User: How does this nanobody sit on its target, a VRR-NUC domain-containing protein from Alteromonadales?

Target: MASQLEDQHQIALIDWSHRQKLPTSPTVKKGAFVSDYLFHIPNGGKRGKLEAVRFKRMGVKAGVSDLFLPVPLHSFSGLWVELKAPFIDSKDKNYPSKDQREWLDKMSVAGFAVAVCYGWLEAKDIICNYLVGKA

Starting nanobody: QVQLVESGGGLVQAGGSLRLSCAASGSIYRILEMGWYRQAPGKQRELVAAIDEEGNTNYADSVKGRFTISRDNAKNTVYLQMNSLKPGDTAVYYCNLQGFYLGRKKTYWGQGTQVTVSS

Computed backbone of the complex, before any changes:
Amino acid sequence: MASQLEDQHQIALIDWSHRQKLPTSPTVKKGAFVSDYLFHIPNGGKRGKLEAVRFKRMGVKAGVSDLFLPVPLHSFSGLWVELKAPFIDSKDKNYPSKDQREWLDKMSVAGFAVAVCYGWLEAKDIICNYLVGKA
Amino acid sequence: QVQLVESGGGLVQAGGSLRLSCAASGSIYRILEMGWYRQAPGKQRELVAAIDEEGNTNYADSVKGRFTISRDNAKNTVYLQMNSLKPGDTAVYYCNLQGFYLGRKKTYWGQGTQVTVSS
């Protein structure tokens, strides 16, 4: 149930990204949309033992964020976003896991912008702030 | 943006207790330190108590043994338990947060909550 809600919000964010233009930049095609670059890293899902070992040997890493925007802006090399379902009561908040926090810490040190967002509207606002340089 | 929502202030008799709360909202990925500062009329703002992400605490000498700071990482909330309150504790108490927003270190302040200790 909670993962279904998270998926719905991720879909809504991706739908929005088709309508949001990127700023003019030497690193992106003129007139490009956020959706031309924003993509999902499918690092989750149920796996059998053999499949999990194979994926790890192929370079799957625990904690990698759900979304990456590989567009350098404002002295950042890109933006990593961990998307969580929104919550009403704080006890229902789905905090990032230890692995997810460690990934974001590494990405921040490496020069990326990073964020944890609850719901697609918060993620939209974060991406928009990234685009305009409100960091 | 990150917002700090303070609660728990008010009027209390000397010797009484109050518990302040401050919840951080918004898209902050990592909170390095949260704490409380206070400012009485005509005085400079001063540290009361702070707690870092490892749980290390720092208290002003004037409140040691009477105030206890604690942090609920699950709720991004800091609490200040104020016991044995004195008239000299009367001030506006401000929540403070240092953390990372979009990978940059930022400092945020609450709007303040009044604590008044009557004799």

Advisor: All structures and outcomes here are computed, not measured. Numbering is sequential along each chain, not an antibody scheme.

In the binder's CDR1, Ser27 touches target Glu122 and Ile126, Tyr29 lies against Leu104 and Val114 and hydrogen-bonds to Asp105, and Arg30 forms a salt bridge with Asp105. CDR3 residues 101, 102, 104 and 106 reach the target's Ile126 helix, Ala113 strand, Phe76 loop and C-terminus. Framework Ala74 and Lys75 meet target Tyr95 and Ser90, respectively.

User: Would you expect Phe100Gln to bind less well than the start?

Advisor: Yes, weaker binding is expected. This CDR3 phenylalanine has no steady target contact, and the variant has no reliable placement, so contacts don't explain the loss.

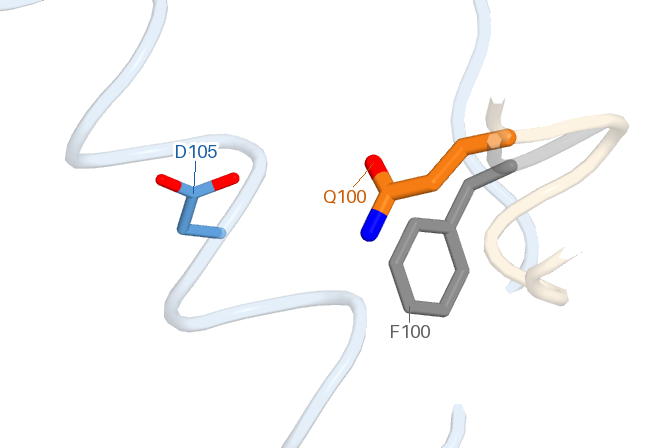
Phe100Gln near target Asp105, with the old side chain gray, the new one orange and the target blue. Only one of the repeated predictions is pictured each time, with dashes for its possible hydrogen bonds; only those that persist from model to model count as bonds in the text.

User: Which binds more strongly, Arg104Ser or the start?

Advisor: The start, by prediction. Binder Arg104 hydrogen-bonds to the target's His74 backbone and rests against Phe76. The variant's position is uncertain, but serine is probably too short to reach that loop.

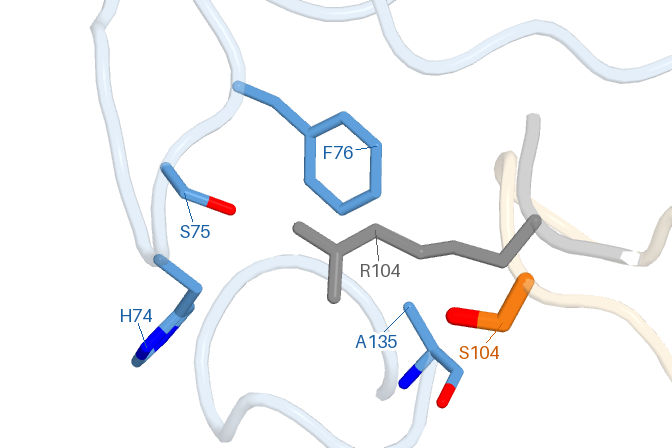
Arg104Ser with target His74, Ser75 and Phe76.

User: Is Leu102Ile likely to gain or lose affinity?

Advisor: It is likely to lose some. Binder Leu102 nestles among target Ala113, Ile126, Asn129 and Ala135. Isoleucine is equally hydrophobic but branches nearer the backbone, which may fit poorly, and no dependable pose emerges.

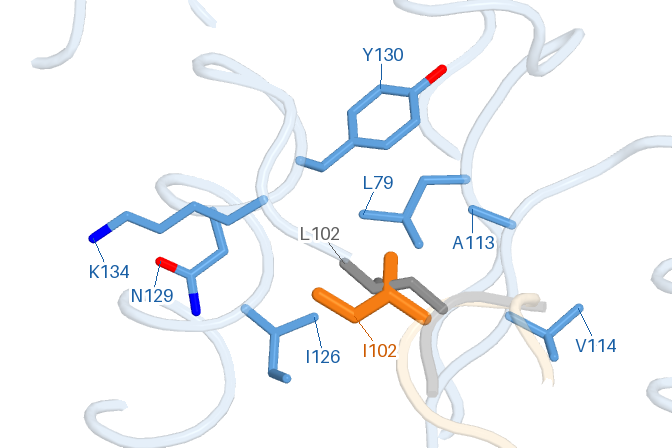
Leu102Ile with target Ala113, Ile126 and Asn129.

User: Does Tyr101Met improve binding?

Advisor: No, a large regression is predicted. Binder Tyr101 lies against target Ile126 and Ala135 and hydrogen-bonds to Asn129. Methionine has neither ring nor hydroxyl, which may be why the variant finds no settled position.

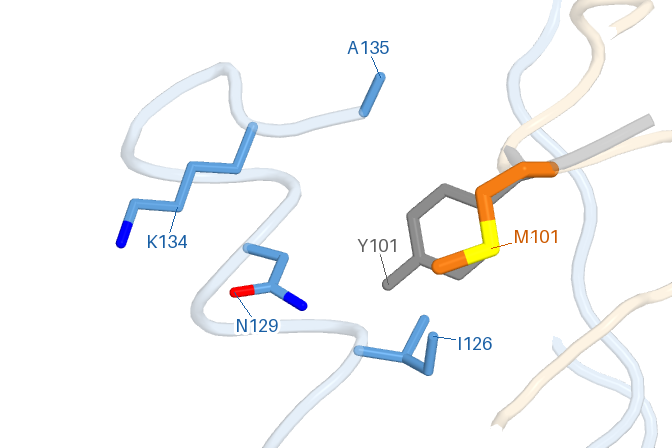
Tyr101Met with target Ile126, Asn129 and Ala135.

User: Is Leu102Tyr worth synthesizing for tighter binding?

Advisor: Likely yes: it is predicted to bind better and becomes the best design so far. Tyrosine keeps leucine's contacts with target Ala113, Ile126 and Ala135, gives up Asn129 and reaches Leu79. It hydrogen-bonds to the Ile126 backbone, and its own backbone pairs with Val114. A ring seems to fill this hydrophobic pocket more fully. Other contacts adjust, with binder Tyr29 gaining Val116 and Tyr101 losing Ile126.

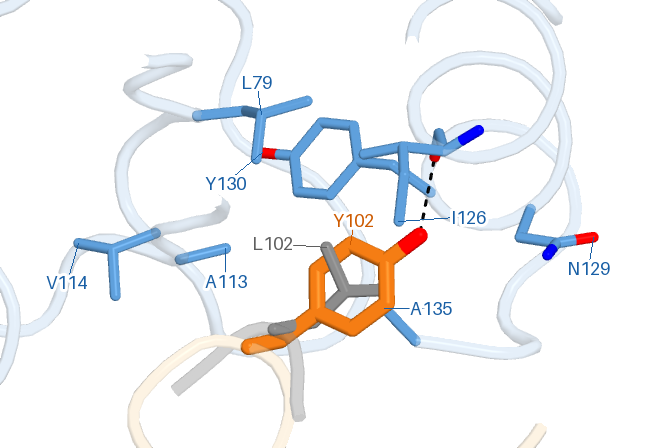
Leu102Tyr with target Leu79, Ala113, Val114 and Ile126.

User: Would you expect Arg30Leu/Tyr102Met to bind less well than that design?

Advisor: Yes, much weaker binding is expected, with no trustworthy pose. Leucine cannot form Arg30's salt bridge to target Asp105, and methionine removes the ring from the pocket. Either could be responsible.

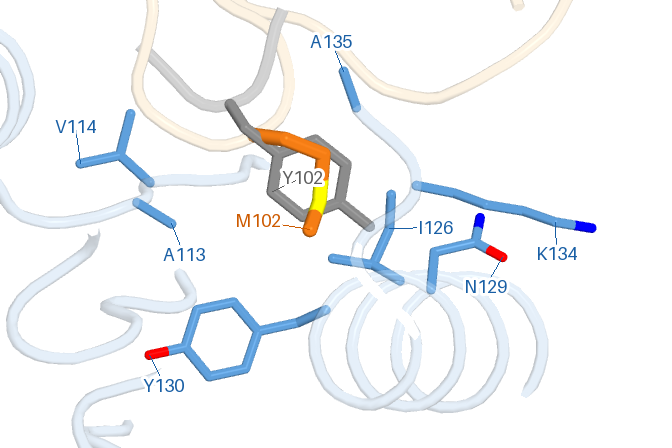
Tyr102Met with target Ala113, Val114 and Ile126.

User: Rank Ser27Gly/Asp52Asn against the best design so far.

Advisor: The variant is predicted to be stronger, and both substitutions carry forward. Binder Ser27 rests against target Ile126, which glycine only grazes. Position 52, in CDR2, has no steady contact before or after. Added flexibility or the lost negative charge might help, but the contacts don't say.

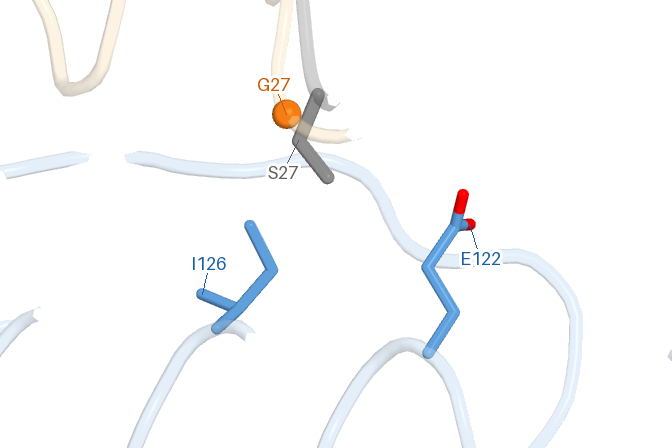
Ser27Gly with target Glu122 and Ile126.

User: Should Tyr101Gly/Tyr102Phe/Lys106Arg gain or lose affinity?

Advisor: It is likely to lose a great deal, and it cannot be placed reliably. Glycine removes the ring touching target Ala135, phenylalanine drops the hydroxyl from the pocket, and Lys106 has no steady contact by now. Losing Tyr101 is a plausible cause, given the methionine result, but is not isolated here.

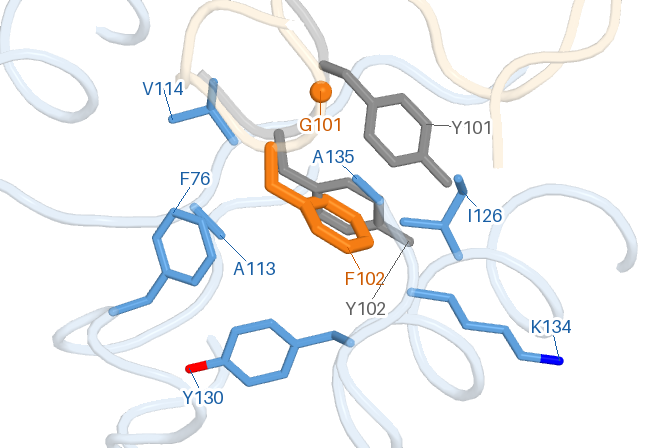
Tyr101Gly/Tyr102Phe with target Ala113, Ile126 and Ala135.

User: Is Gln98Arg/Phe100Gln/Tyr102Phe an improvement?

Advisor: Yes, a predicted improvement, and all three are kept. Phe102 loses tyrosine's hydrogen bond to target Ile126 and its Ala135 contact, but adds Phe76, Asn129 and Tyr130 while retaining Leu79, Ala113, Ile126 and the Val114 backbone pairing. Binder Tyr101 regains Ile126 and Asn129.

CDR3 positions 98 and 100 make no steady contact either way. A plain ring may suit the pocket better, though no substitution can take sole credit. Phe100Gln, unfavorable alone in the starting design, is at least tolerated in this company.

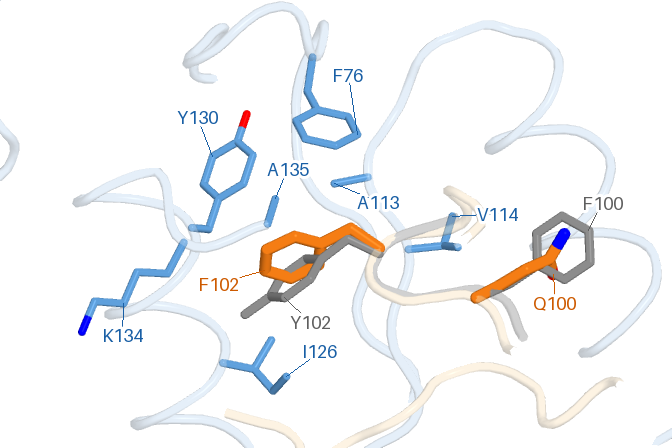
Phe100Gln/Tyr102Phe with target Phe76, Ala113, Ile126 and Tyr130.

User: Is Gly27Leu/Tyr29Gln/Phe102Trp worth making?

Advisor: No, it probably binds far worse, and its placement is unresolved. Leucine might disturb the backbone hydrogen bond Gly27 now makes to target Glu122. Glutamine removes the ring lying across Leu104, Val114, Ala115 and Val116, and tryptophan may overfill the pocket. These effects cannot be separated.

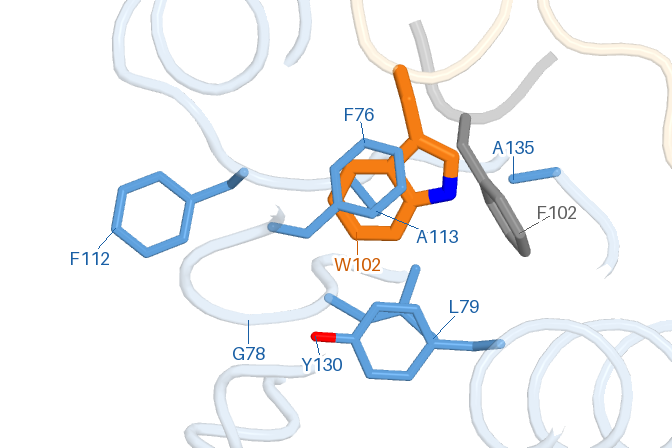
Phe102Trp laid onto the earlier design's pose, with target Phe76, Leu79, Ala113 and Tyr130.

User: Would you expect Phe102Val to weaken binding?

Advisor: Yes, a steep drop is expected. No convincing pose appears, but valine is presumably too small to span the pocket from target Phe76 to Ile126 as phenylalanine does. Hydrophobicity alone seems insufficient.

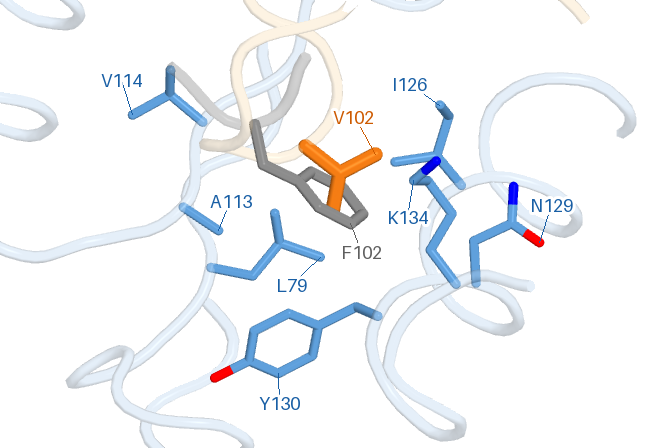
Phe102Val with target Leu79, Ala113, Ile126 and Tyr130.

User: Which is stronger, Tyr29Ser or the best design so far?

Advisor: The best design so far, by a wide predicted margin. Serine touches target Ala115 and makes hydrogen bonds with the Val114 and Val116 backbone, but loses tyrosine's contacts with Leu104 and Asp105. The nanobody shifts: its Arg30 moves against Leu104 and Val116, while its Ala74 leaves Ser90, Lys93 and Tyr95. The new bonds apparently cannot replace a large ring on this hydrophobic patch.

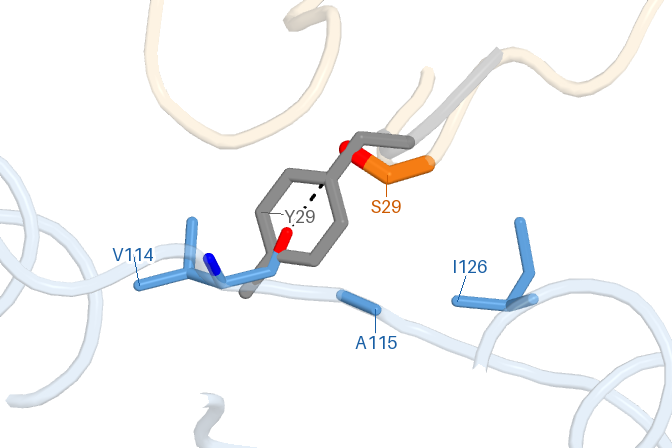
Tyr29Ser with target Val114, Ala115 and Ile126, the old binder laid onto the new pose.

User: Is Tyr29Phe/Tyr101Arg/Gly103Asp likely to gain or lose affinity?

Advisor: A heavy loss is likely, with no clear docking position. Phenylalanine lacks Tyr29's hydroxyl for target Asp105, and arginine puts a charge beside hydrophobic Ile126. Aspartate restricts the CDR3 backbone where Gly103 hydrogen-bonds to target Ser108. Any of them could contribute.

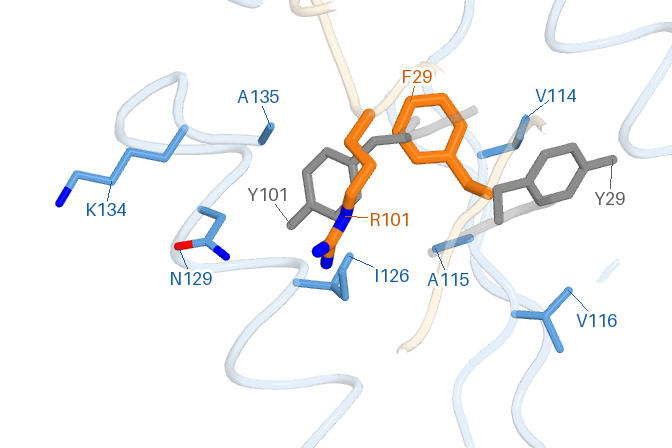
Tyr29Phe/Tyr101Arg with target Val114, Val116, Ile126 and Asn129.

User: Does Tyr29Val/Phe102Leu/Arg104Lys improve binding?

Advisor: No, a large regression is predicted. Val29 only brushes target Val114, Leu102 retains just Phe76, and Lys104 loses arginine's hold on Ser75 and Phe76. The nanobody shifts, releasing its Ala74 contacts and bringing CDR2 Glu53 and Glu54 to target Arg101. Even a new salt bridge from Glu54 seems not to offset the combined losses.

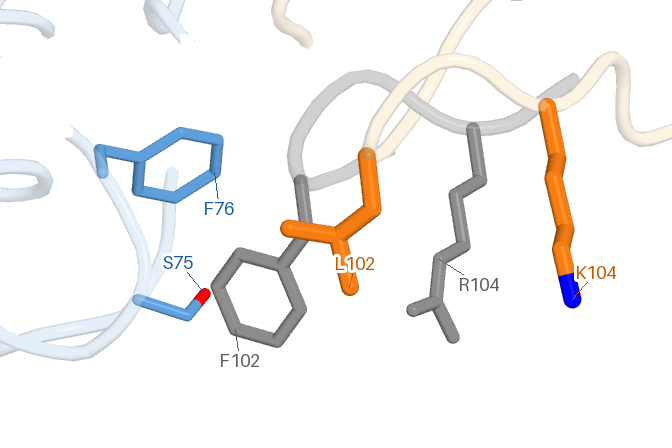
Phe102Leu/Arg104Lys with target Ser75 and Phe76, the old binder laid onto the new pose.

User: Is Tyr101Gln worth synthesizing?

Advisor: No, it probably binds much worse, and its pose is in doubt. Glutamine could in principle hydrogen-bond to target Asn129, but offers no flat ring for Ile126 and Ala135. Together with the methionine result, this suggests that neither polarity nor hydrophobicity alone replaces tyrosine.

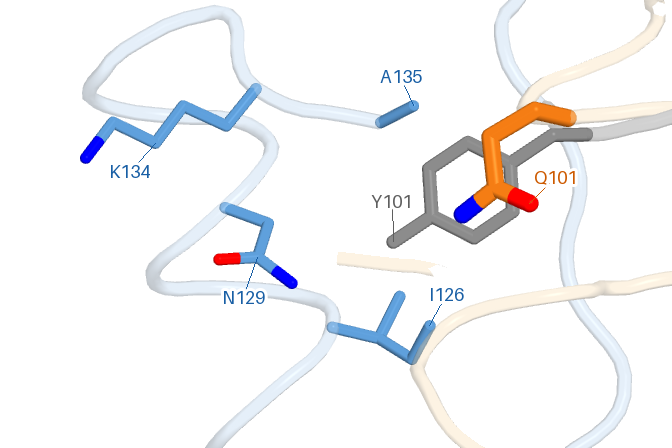
Tyr101Gln with target Ile126, Asn129 and Ala135.

User: Would you expect Leu32Asn to bind less well?

Advisor: No, better binding is expected, so it is kept. Neither side chain at this CDR1 position makes steady contact with the target. An effect on loop shape is possible, but the contacts leave the gain unexplained.

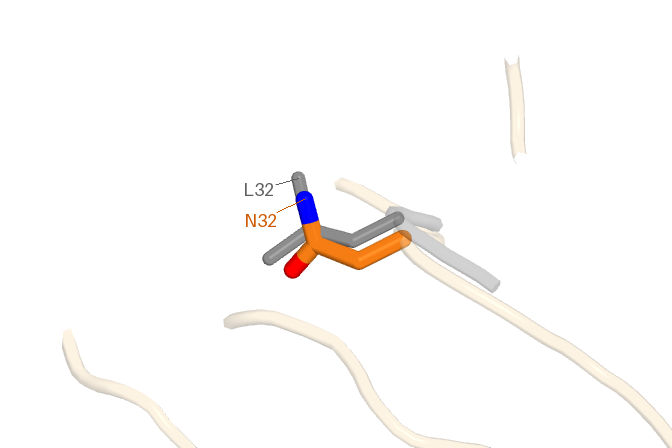
Leu32Asn, with no target residue close enough to be drawn.

User: Which design is best overall?

Advisor: That one, carrying Ser27Gly/Leu32Asn/Asp52Asn/Gln98Arg/Phe100Gln/Leu102Phe. It is predicted to bind far better than the start, with moderate confidence in its interface.

Final nanobody: QVQLVESGGGLVQAGGSLRLSCAASGGIYRINEMGWYRQAPGKQRELVAAINEEGNTNYADSVKGRFTISRDNAKNTVYLQMNSLKPGDTAVYYCNLRGQYFGRKKTYWGQGTQVTVSS

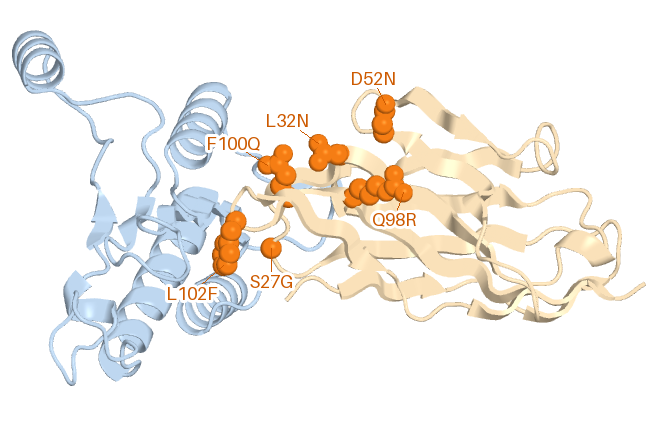
The final complex, target pale blue and binder pale orange, with side chains that differ from the start as orange spheres.

User: What does this target want from a binder?

Advisor: The predictions favor three aromatic anchors. Binder position 102 suits phenylalanine or tyrosine, filling the pocket of target Phe76, Leu79, Ala113, Ile126 and Tyr130 while its backbone pairs with Val114. Position 101 suits tyrosine, covering Ile126 and Ala135 and hydrogen-bonding to Asn129. So does position 29, covering Leu104 and the Val114 strand and hydrogen-bonding to Asp105.

Around them, the predictions favor keeping binder Arg104 for the target's Ser75 and Phe76 loop. The binder's Gly27, Gly103 and framework Ala74 add backbone hydrogen bonds, though their individual importance is untested. Positions without steady contacts, such as 32, also merit exploring.

They disfavor isoleucine or valine at 102, replacing either anchoring tyrosine with a nonaromatic residue, and shortening Arg104. Tryptophan or methionine at 102 and phenylalanine at 29 appear only in losing combinations, so the case against them is less certain.